# Designing an antibody Fv against a Clostridium Mrr domain protein

The starting design is an antibody Fv modelled against a restriction endonuclease type IV Mrr domain-containing protein from Clostridium. All structures and outcomes here are computed, not measured.

Target: MNNLFHKSCFIGQKTEFYKMKLKKVSINEISDNITKSCWNYNIQYEMILKDSHTLLIDLIGKEKEILLKYHKKDIITKNDYEGFINYLENYEIERGIYITTGFFEKHIYDNLHKKVKKIDVKKFIKNQPNIDKLSFLQYLP

Starting design: VH: QVQLVQSGAEVKKPGASVKVSCKAFGYTFTDYFMHWVRQAPGQGLEWVGWISPDTGKTRYAQKFQGRVTMTRDTSISTAYMELSRLRSDDTAVYYCARRDPDTSFAFGSWGQGTMVTVSS VL: DIQMTQSPSSVSASVGDRVTIACQASQYVSNEANWYQQRPGKAPQLLIYAASRLQSGVPSRFSGSGSGTDFTLTINSLQPEDFATYYCQQIILHPTTFGGGTKLEIK

Predicted starting complex, target first:
């Protein structure tokens, strides 16, 4: 039915628009946003990795610790995900949040011993009250 | 007012261990990580590691992994750093320090330092 | 690890002089660079945080500037108590690292 095809096309265009908008936000801007939130809420943190496409930060709250990854990439592969699991293991962190400006490859299965929340671009944007003013408060421990 | 008071100077032989203490005053001890930083004579500052007083979790600089142990006693608001298999290049002043959120998590509070001398 | 490179390693100056100390990070550290003063036999003391903000009680003759990789500490009208060693630090990327220090000596 042509209506289902047309609806899928409009959804794809909206998602592509938000993906393009998020690609213009630098990792440095994301980092500053998260660290300022940590300062305001007294959340201790250690930034493990930061480059032009990736932020990896250990968020250390009183009751829980969360390893957060923000990854500017169209498709997150199984190798990318396994790399994140390896960081969780090496740093002895039980909880992770993997955010991407794209989508996760199919057949990335959950780790039984690590609690990882996968957040693709659609879910990330849906969780933002204002796309022009990003918030990471919901991801802080 | 935040105050960190460290144990006194130590003289050790190579191969021994040393344990330095840091007693915290003026804040809730379990709310902030305790960091350790050392300074060899005439040299710069080198981060050693941290301990969470709340959970006891530690993280050490790679160069000290396997030789340093950080512990704490929350009942007396005191953190400890133990360095084993001492060698002459471990001679340094060892500081405890706390990051302060009011200064964007800079090290705003430091202990007075503990001189550890390792000599034959 | 991020390398913090200070220059010069030492400075000889007189009371009343203006002194500038540079610090260069091996990679981007935003404005998350700090400056510490260490007087002989004392613990380091925070002077400047977030590249340019003065710690409470620090005289206004101290100023910090910079962002990204290049940072500067400036002391205007040097006083006798300012003869010390100065360290920069990055706190953005684990592990936190310090510059090698700049010793400021009286001429």
């Amino acid at each position: 039915m042509n209506n289902l095809f047309h609806k899928s096309c409009f959804i794809g265009q909206k998602t592509e628009f938000y993906k393009m908008k998020l690609k213009k936000v630098s990792i440095n801007e994301i980092s500053d946003n998260i660290t300022k939130s940590c300062w305001n809420y007294n959340i201790q943190y250690e930034m493990i990795l930061k480059d032009s496409h990736t932020l990896l930060i250990d968020l250390i709250g009183k009751e829980k610790e969360i390893l957060l990854k923000y990854h500017k990439k169209d498709i997150i592969t199984k190798n990318d995900y396994e790399g994140f699991i390896n960081y969780l293991e090496n740093y002895e962190i039980e909880r992770g949040i993997y955010i991407t400006t794209g989508f996760f490859e199919k057949h990335i299965y959950d780790n039984l011993h690590k609690k990882v929340k996968k957040i693709d671009v659609k879910k990330f944007i849906k969780n933002q009250p204002n796309i022009d003013k990003l918030s990471f408060l919901q991801y802080l421990p | 007012q935040v105050q960190l008071v460290q144990s006194g100077a130590e003289v050790k032989k190579p191969g021994a261990s040393v344990k330095v203490s840091c007693k915290a005053f003026g804040y809730t001890f379990t709310d902030y990580f305790m960091h350790w930083v050392r300074q060899a004579p005439g040299q710069g500052l080198e981060w050693v590691g941290w301990i969470s007083p709340d959970t006891g979790k530690t993280r050490y600089a790679q160069k000290f992994q396997g030789r340093v142990t950080m512990t704490r006693d929350t009942s007396i608001s005191t953190a400890y750093m133990e360095l084993s298999r001492l060698r002459s290049d471990d001679t340094a002043v060892y500081y405890c320090a706390r990051r302060d959120p009011d200064t964007s998590f800079a090290f705003g509070s430091w202990g007075q330092g503990t001189m550890v001398t390792v000599s034959s | 690890d991020i390398q913090m490179t200070q220059s010069p390693s030492s400075v000889s100056a007189s009371v009343g002089d203006r002194v500038t100390i540079a610090c260069q990070a091996s990679q981007y550290v935003s404005n998350e660079a700090n400056w510490y003063q260490q007087r002989p036999g004392k613990a380091p003391q925070l002077l400047i945080y977030a590249a340019s903000r003065l710690q409470s009680g620090v005289p206004s003759r101290f100023s910090g500037s910079g962002s990204g990789t290049d940072f500067t500490l400036t002391i205007n009208s040097l006083q006798p108590e300012d003869f010390a060693t100065y360290y920069c630090q990055q706190i953005i990327l684990h592990p936190t690292t310090f510059g090698g220090g700049t010793k400021l000596e009286i001429k």

Numbering is sequential along each chain. The heavy chain lies across target strands and loops around Glu46, Ile60 and Lys62, while the light chain meets the helix bearing Thr35 and Trp39 and the strand at Met47. Each trial mutates the best design so far, called the parent.

## Trial 1: heavy-chain D54Y

Problem: Heavy-chain Asp54 in CDR-H2 only grazes target Lys62. What does tyrosine do here?

Solution: It is predicted to boost binding and is carried forward. Tyr54 rests against target Lys62 and Glu63, hydrogen-bonding to the latter. Removing a negative charge near Glu63 may matter more than these added contacts.

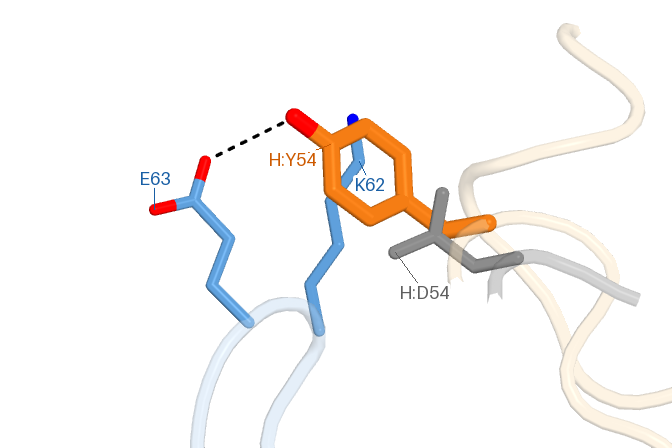
Heavy-chain D54Y beside target Lys62 and Glu63, with the old side chain gray, the new one orange and target residues blue. Throughout, dashed lines are the polar contacts of just the one model drawn; a bond that most other predictions lack is treated as absent in the text.

## Trial 2: heavy-chain F33S

Problem: Heavy-chain Phe33 in CDR-H1 lies against target Gln44 and Ile60. How does serine compare?

Solution: The variant comes out far behind in the prediction, so the parent stays. No reliable pose emerges, but small, polar serine probably cannot cover Ile60 as the ring does.

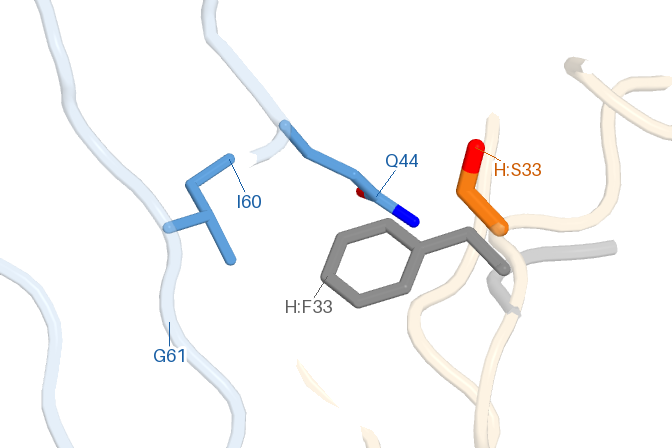
Heavy-chain F33S with target Gln44, Ile60 and Gly61.

## Trial 3: heavy-chain Y54A

Problem: Heavy-chain Tyr54 contacts target Lys62 and hydrogen-bonds to Glu63. What happens with alanine?

Solution: Predicted binding is about the same, and the parent keeps tyrosine. Ala54 still touches target Lys62. This suggests that the earlier gain owes more to removing aspartate than to adding a ring.

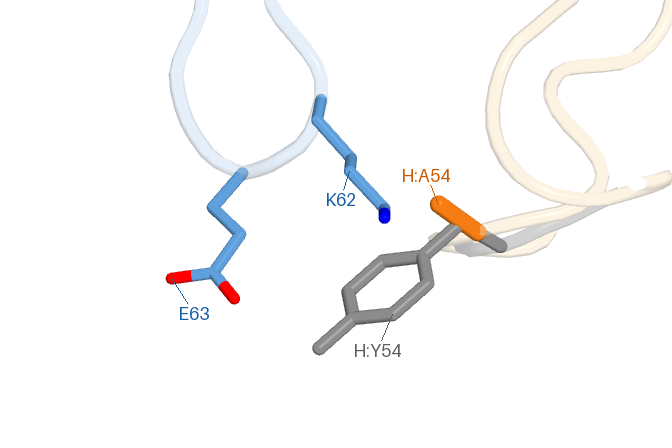
Heavy-chain Y54A with target Lys62 and Glu63.

## Trial 4: light-chain I92Y

Problem: Light-chain Ile92 in CDR-L3 sits against target Met47. How does tyrosine fare?

Solution: The modelled interface improves greatly, making this the new parent. Tyr92 leans on target Lys50, and neighboring light-chain Leu93 gains contact with target Leu49. The longer, flat side chain plausibly suits the hydrocarbon stem of the lysine.

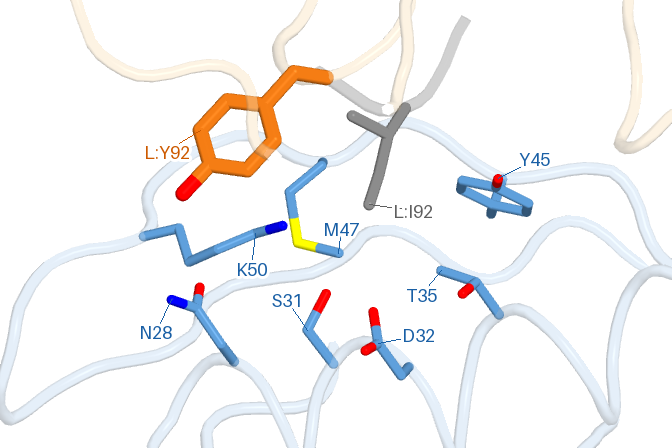
Light-chain I92Y among target residues including Ser31, Met47 and Lys50.

## Trial 5: light-chain Y28N

Problem: In this parent, light-chain Tyr28 in CDR-L1 just brushes target Asn28. What does asparagine do?

Solution: The prediction hardly moves, and the parent stands. The new asparagine has no stable target contact, so the ring apparently contributes little in this parent.

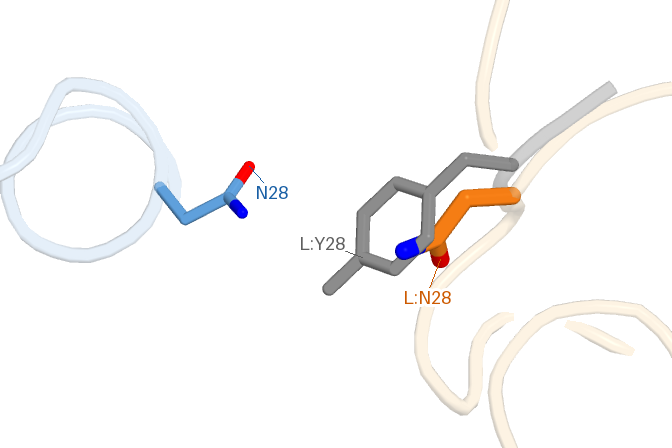
Light-chain Y28N near target Asn28.

## Trial 6: heavy-chain S52D and R99Q

Problem: Heavy-chain Ser52 in CDR-H2 makes no lasting target contact, and Arg99 in CDR-H3 skims target Gln44. What follows when they become aspartate and glutamine?

Solution: The pair is expected to help, and both are kept. Heavy-chain Gln99 hydrogen-bonds to target Gln44, while heavy-chain Asp52 grazes target Ile60. Elsewhere, light-chain Tyr28 gains a hydrogen bond to target Asp32, and heavy-chain Arg59 loses its salt bridge to target Glu65. The pairing of glutamine amides may explain the gain, but this trial cannot separate the mutations.

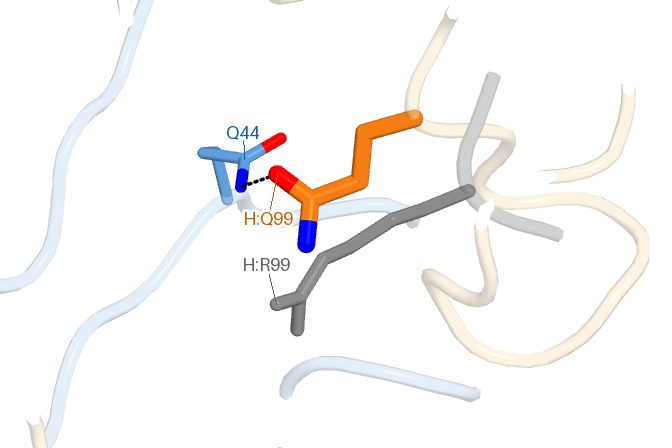
Heavy-chain R99Q with target Gln44.

## Trial 7: heavy-chain F33L

Problem: Heavy-chain Phe33 covers target Gln44 and Ile60. How does leucine compare?

Solution: It is predicted to diminish binding and is not kept. Leu33 retains contact with target Gln44 but loses Ile60. Hydrophobicity alone seems insufficient without the ring's reach.

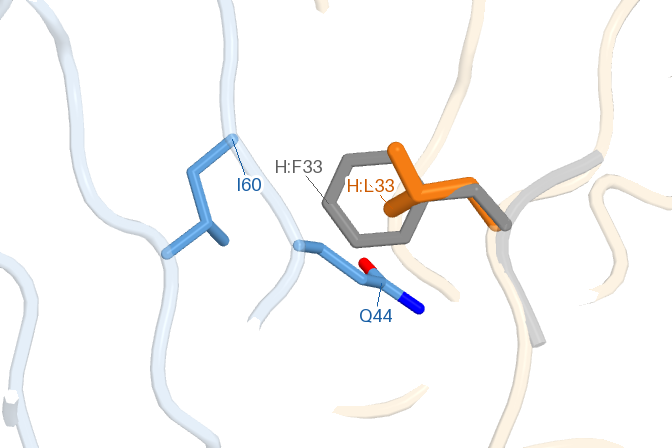
Heavy-chain F33L with target Gln44 and Ile60.

## Trial 8: heavy-chain R59E and light-chain L93Q

Problem: Heavy-chain Arg59 in CDR-H2 forms salt bridges with target Glu46 and Asp58 and touches Tyr91. Light-chain Leu93 nestles against target Met47 and Leu49. What do glutamate and glutamine, respectively, do here?

Solution: The variant is expected to be a much weaker binder, and the parent remains. It cannot be placed confidently on the target. Glutamate probably repels the acidic patch, and glutamine may suit the hydrophobic one poorly, but their separate effects are unknown.

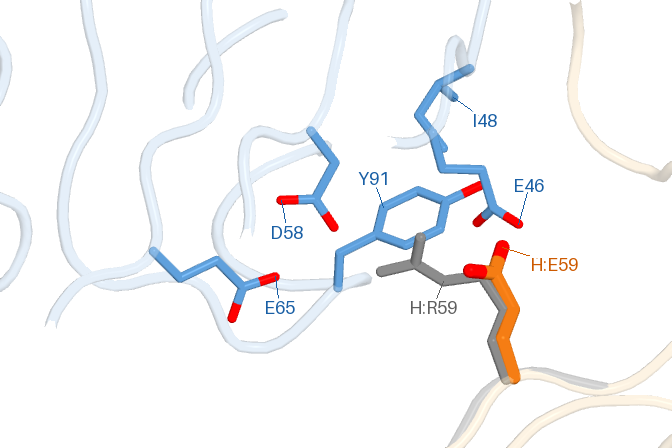
Heavy-chain R59E, overlaid on the parent's pose, near target Glu46, Asp58, Glu65 and Tyr91.

## Trial 9: heavy-chain D31E

Problem: Heavy-chain Asp31 in CDR-H1 forms a salt bridge with target Lys62. What does the longer glutamate do?

Solution: It comes out roughly level in the prediction, so aspartate stays. Glu31 only brushes target Lys62, and heavy-chain Tyr54 no longer rests against that lysine. These contacts seem to carry little weight.

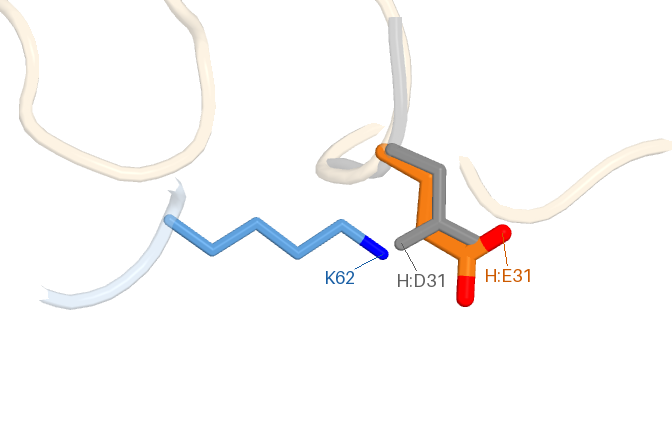
Heavy-chain D31E with target Lys62.

## Trial 10: heavy-chain Q99G

Problem: Heavy-chain Gln99 hydrogen-bonds to target Gln44. How does glycine fare?

Solution: The modelled interface deteriorates, and glutamine is retained. Gly99 makes no consistent target contact. The lost hydrogen bond is a likely cause, perhaps alongside a more flexible loop.

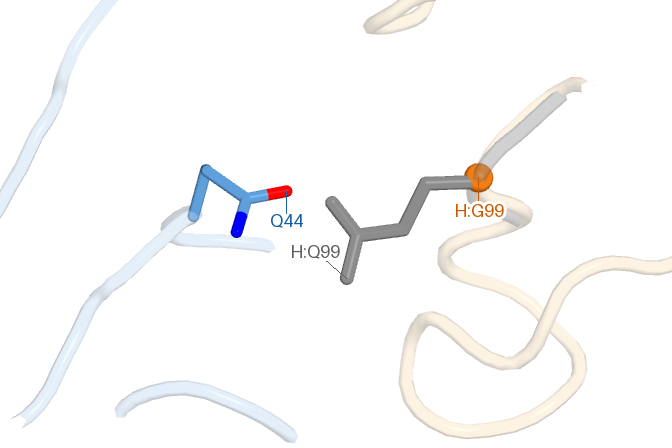
Heavy-chain Q99G with target Gln44.

## Trial 11: heavy-chain F33G

Problem: Heavy-chain Phe33 rests on target Gln44 and Ile60. What happens with glycine?

Solution: The mutation is expected to hurt severely and is dropped. No dependable pose is found. As with serine, removing the ring probably leaves a gap over these target residues.

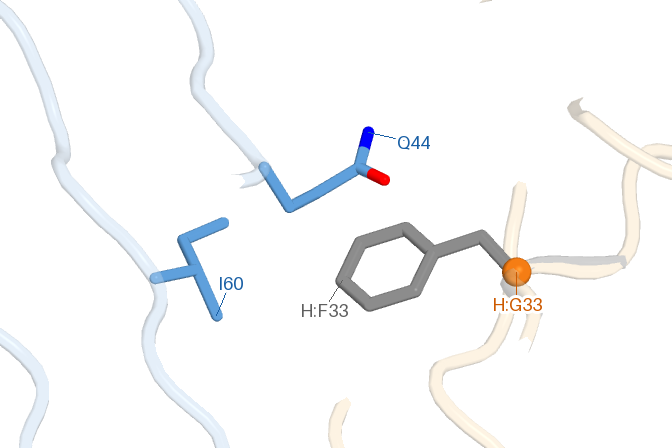
Heavy-chain F33G, overlaid on the parent's pose, with target Gln44 and Ile60.

## Trial 12: heavy-chain Q99L

Problem: Heavy-chain Gln99 shares a hydrogen bond with target Gln44. What does similarly sized leucine do?

Solution: It is predicted to diminish binding sharply, so the parent stands. The Fv adopts a different pose, with its Leu99 against target Leu49. A nonpolar side chain cannot replace the hydrogen bond and may make the original arrangement unfavorable.

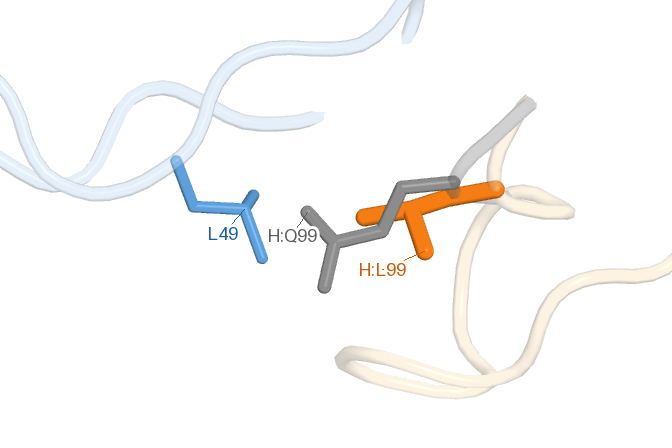
Heavy-chain Q99L near target Leu49, with the parent overlaid on the variant's pose.

## Trial 13: light-chain Y92L and L93V

Problem: In this parent, light-chain Tyr92 lies against target Ser31 and Lys50, hydrogen-bonding to the serine. Light-chain Leu93 contacts target Met47 and Leu49. How do leucine and valine compare?

Solution: The variant comes out behind in the prediction, and neither mutation is kept. Both new side chains only skim the target, including Met47 and Lys50. Shorter side chains probably fit more loosely here, though either mutation could be responsible.

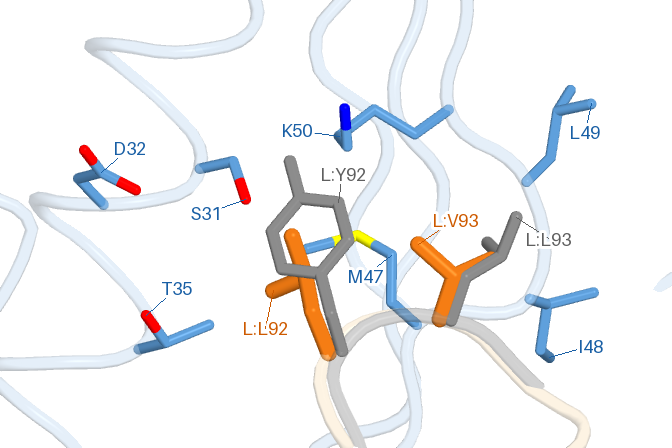
Light-chain Y92L and L93V near target Ser31, Met47, Leu49 and Lys50.

## Trial 14: heavy-chain F105R and light-chain H94I

Problem: Heavy-chain Phe105 in CDR-H3 sits against target Trp39 and Asn42 through Tyr45. Light-chain His94 in CDR-L3 hydrogen-bonds to target Glu46 and, backbone to backbone, to Met47. What do arginine and isoleucine, respectively, do?

Solution: Together they are expected to hurt, and the parent stays. Heavy-chain Arg105 contacts and hydrogen-bonds to target Tyr45 but loses the ring's other partners. Light-chain Ile94 keeps the backbone bond and touches target Glu46 and Ile48, without hydrogen-bonding to the glutamate. Lost aromatic packing, the lost polar bond or both may be responsible.

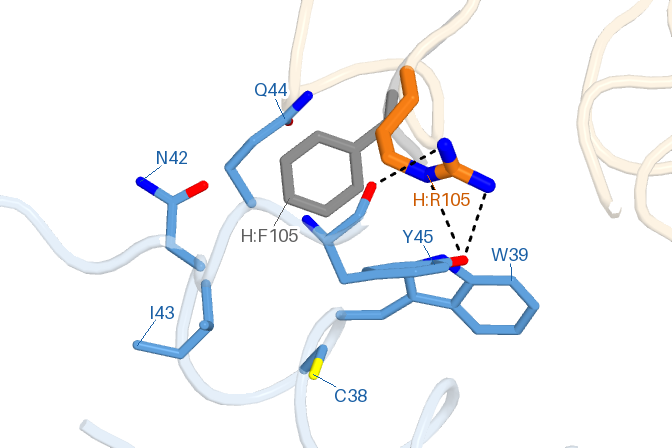
Heavy-chain F105R among target Cys38, Trp39 and Asn42 through Tyr45.

## The final design

The best design is the variant from trial 6, carrying heavy-chain S52D, D54Y and R99Q with light-chain I92Y. It is expected to be a much stronger binder than the start, and its interface is modelled with confidence.

Final design: VH: QVQLVQSGAEVKKPGASVKVSCKAFGYTFTDYFMHWVRQAPGQGLEWVGWIDPYTGKTRYAQKFQGRVTMTRDTSISTAYMELSRLRSDDTAVYYCARQDPDTSFAFGSWGQGTMVTVSS VL: DIQMTQSPSSVSASVGDRVTIACQASQYVSNEANWYQQRPGKAPQLLIYAASRLQSGVPSRFSGSGSGTDFTLTINSLQPEDFATYYCQQIYLHPTTFGGGTKLEIK

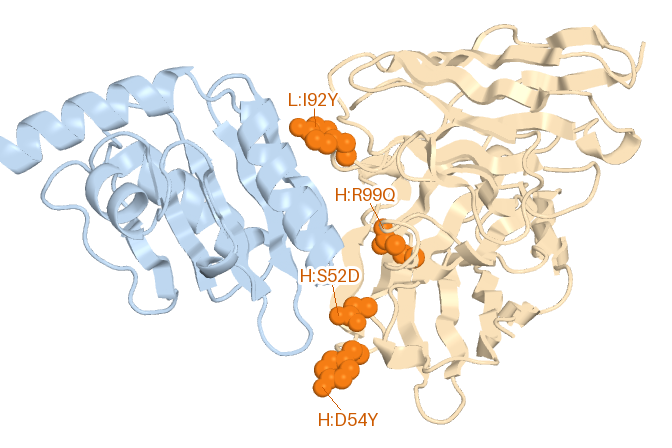
The final complex, with the target pale blue, the binder pale orange and side chains that differ from the start as orange spheres.

## What this target wants

On the heavy chain, the predictions favor phenylalanine at 33 over target Gln44 and Ile60, glutamine at 99 facing target Gln44, and an uncharged residue at 54. On the light chain, they favor tyrosine at 92, reaching target Lys50.

Paired mutations give less direct support for positive heavy-chain Arg59 at the acidic patch, aromatic heavy-chain Phe105 beside target Trp39, hydrophobic light-chain Leu93 and hydrogen-bonding light-chain His94. Heavy-chain 31 and light-chain 28 tolerate the substitutions tried.

The predictions argue against shrinking heavy-chain 33, placing glycine or leucine at heavy-chain 99, shortening light-chain 92 and 93 together and, probably, putting acidic side chains at heavy-chain 54 or 59, where they face the target's own negative charges.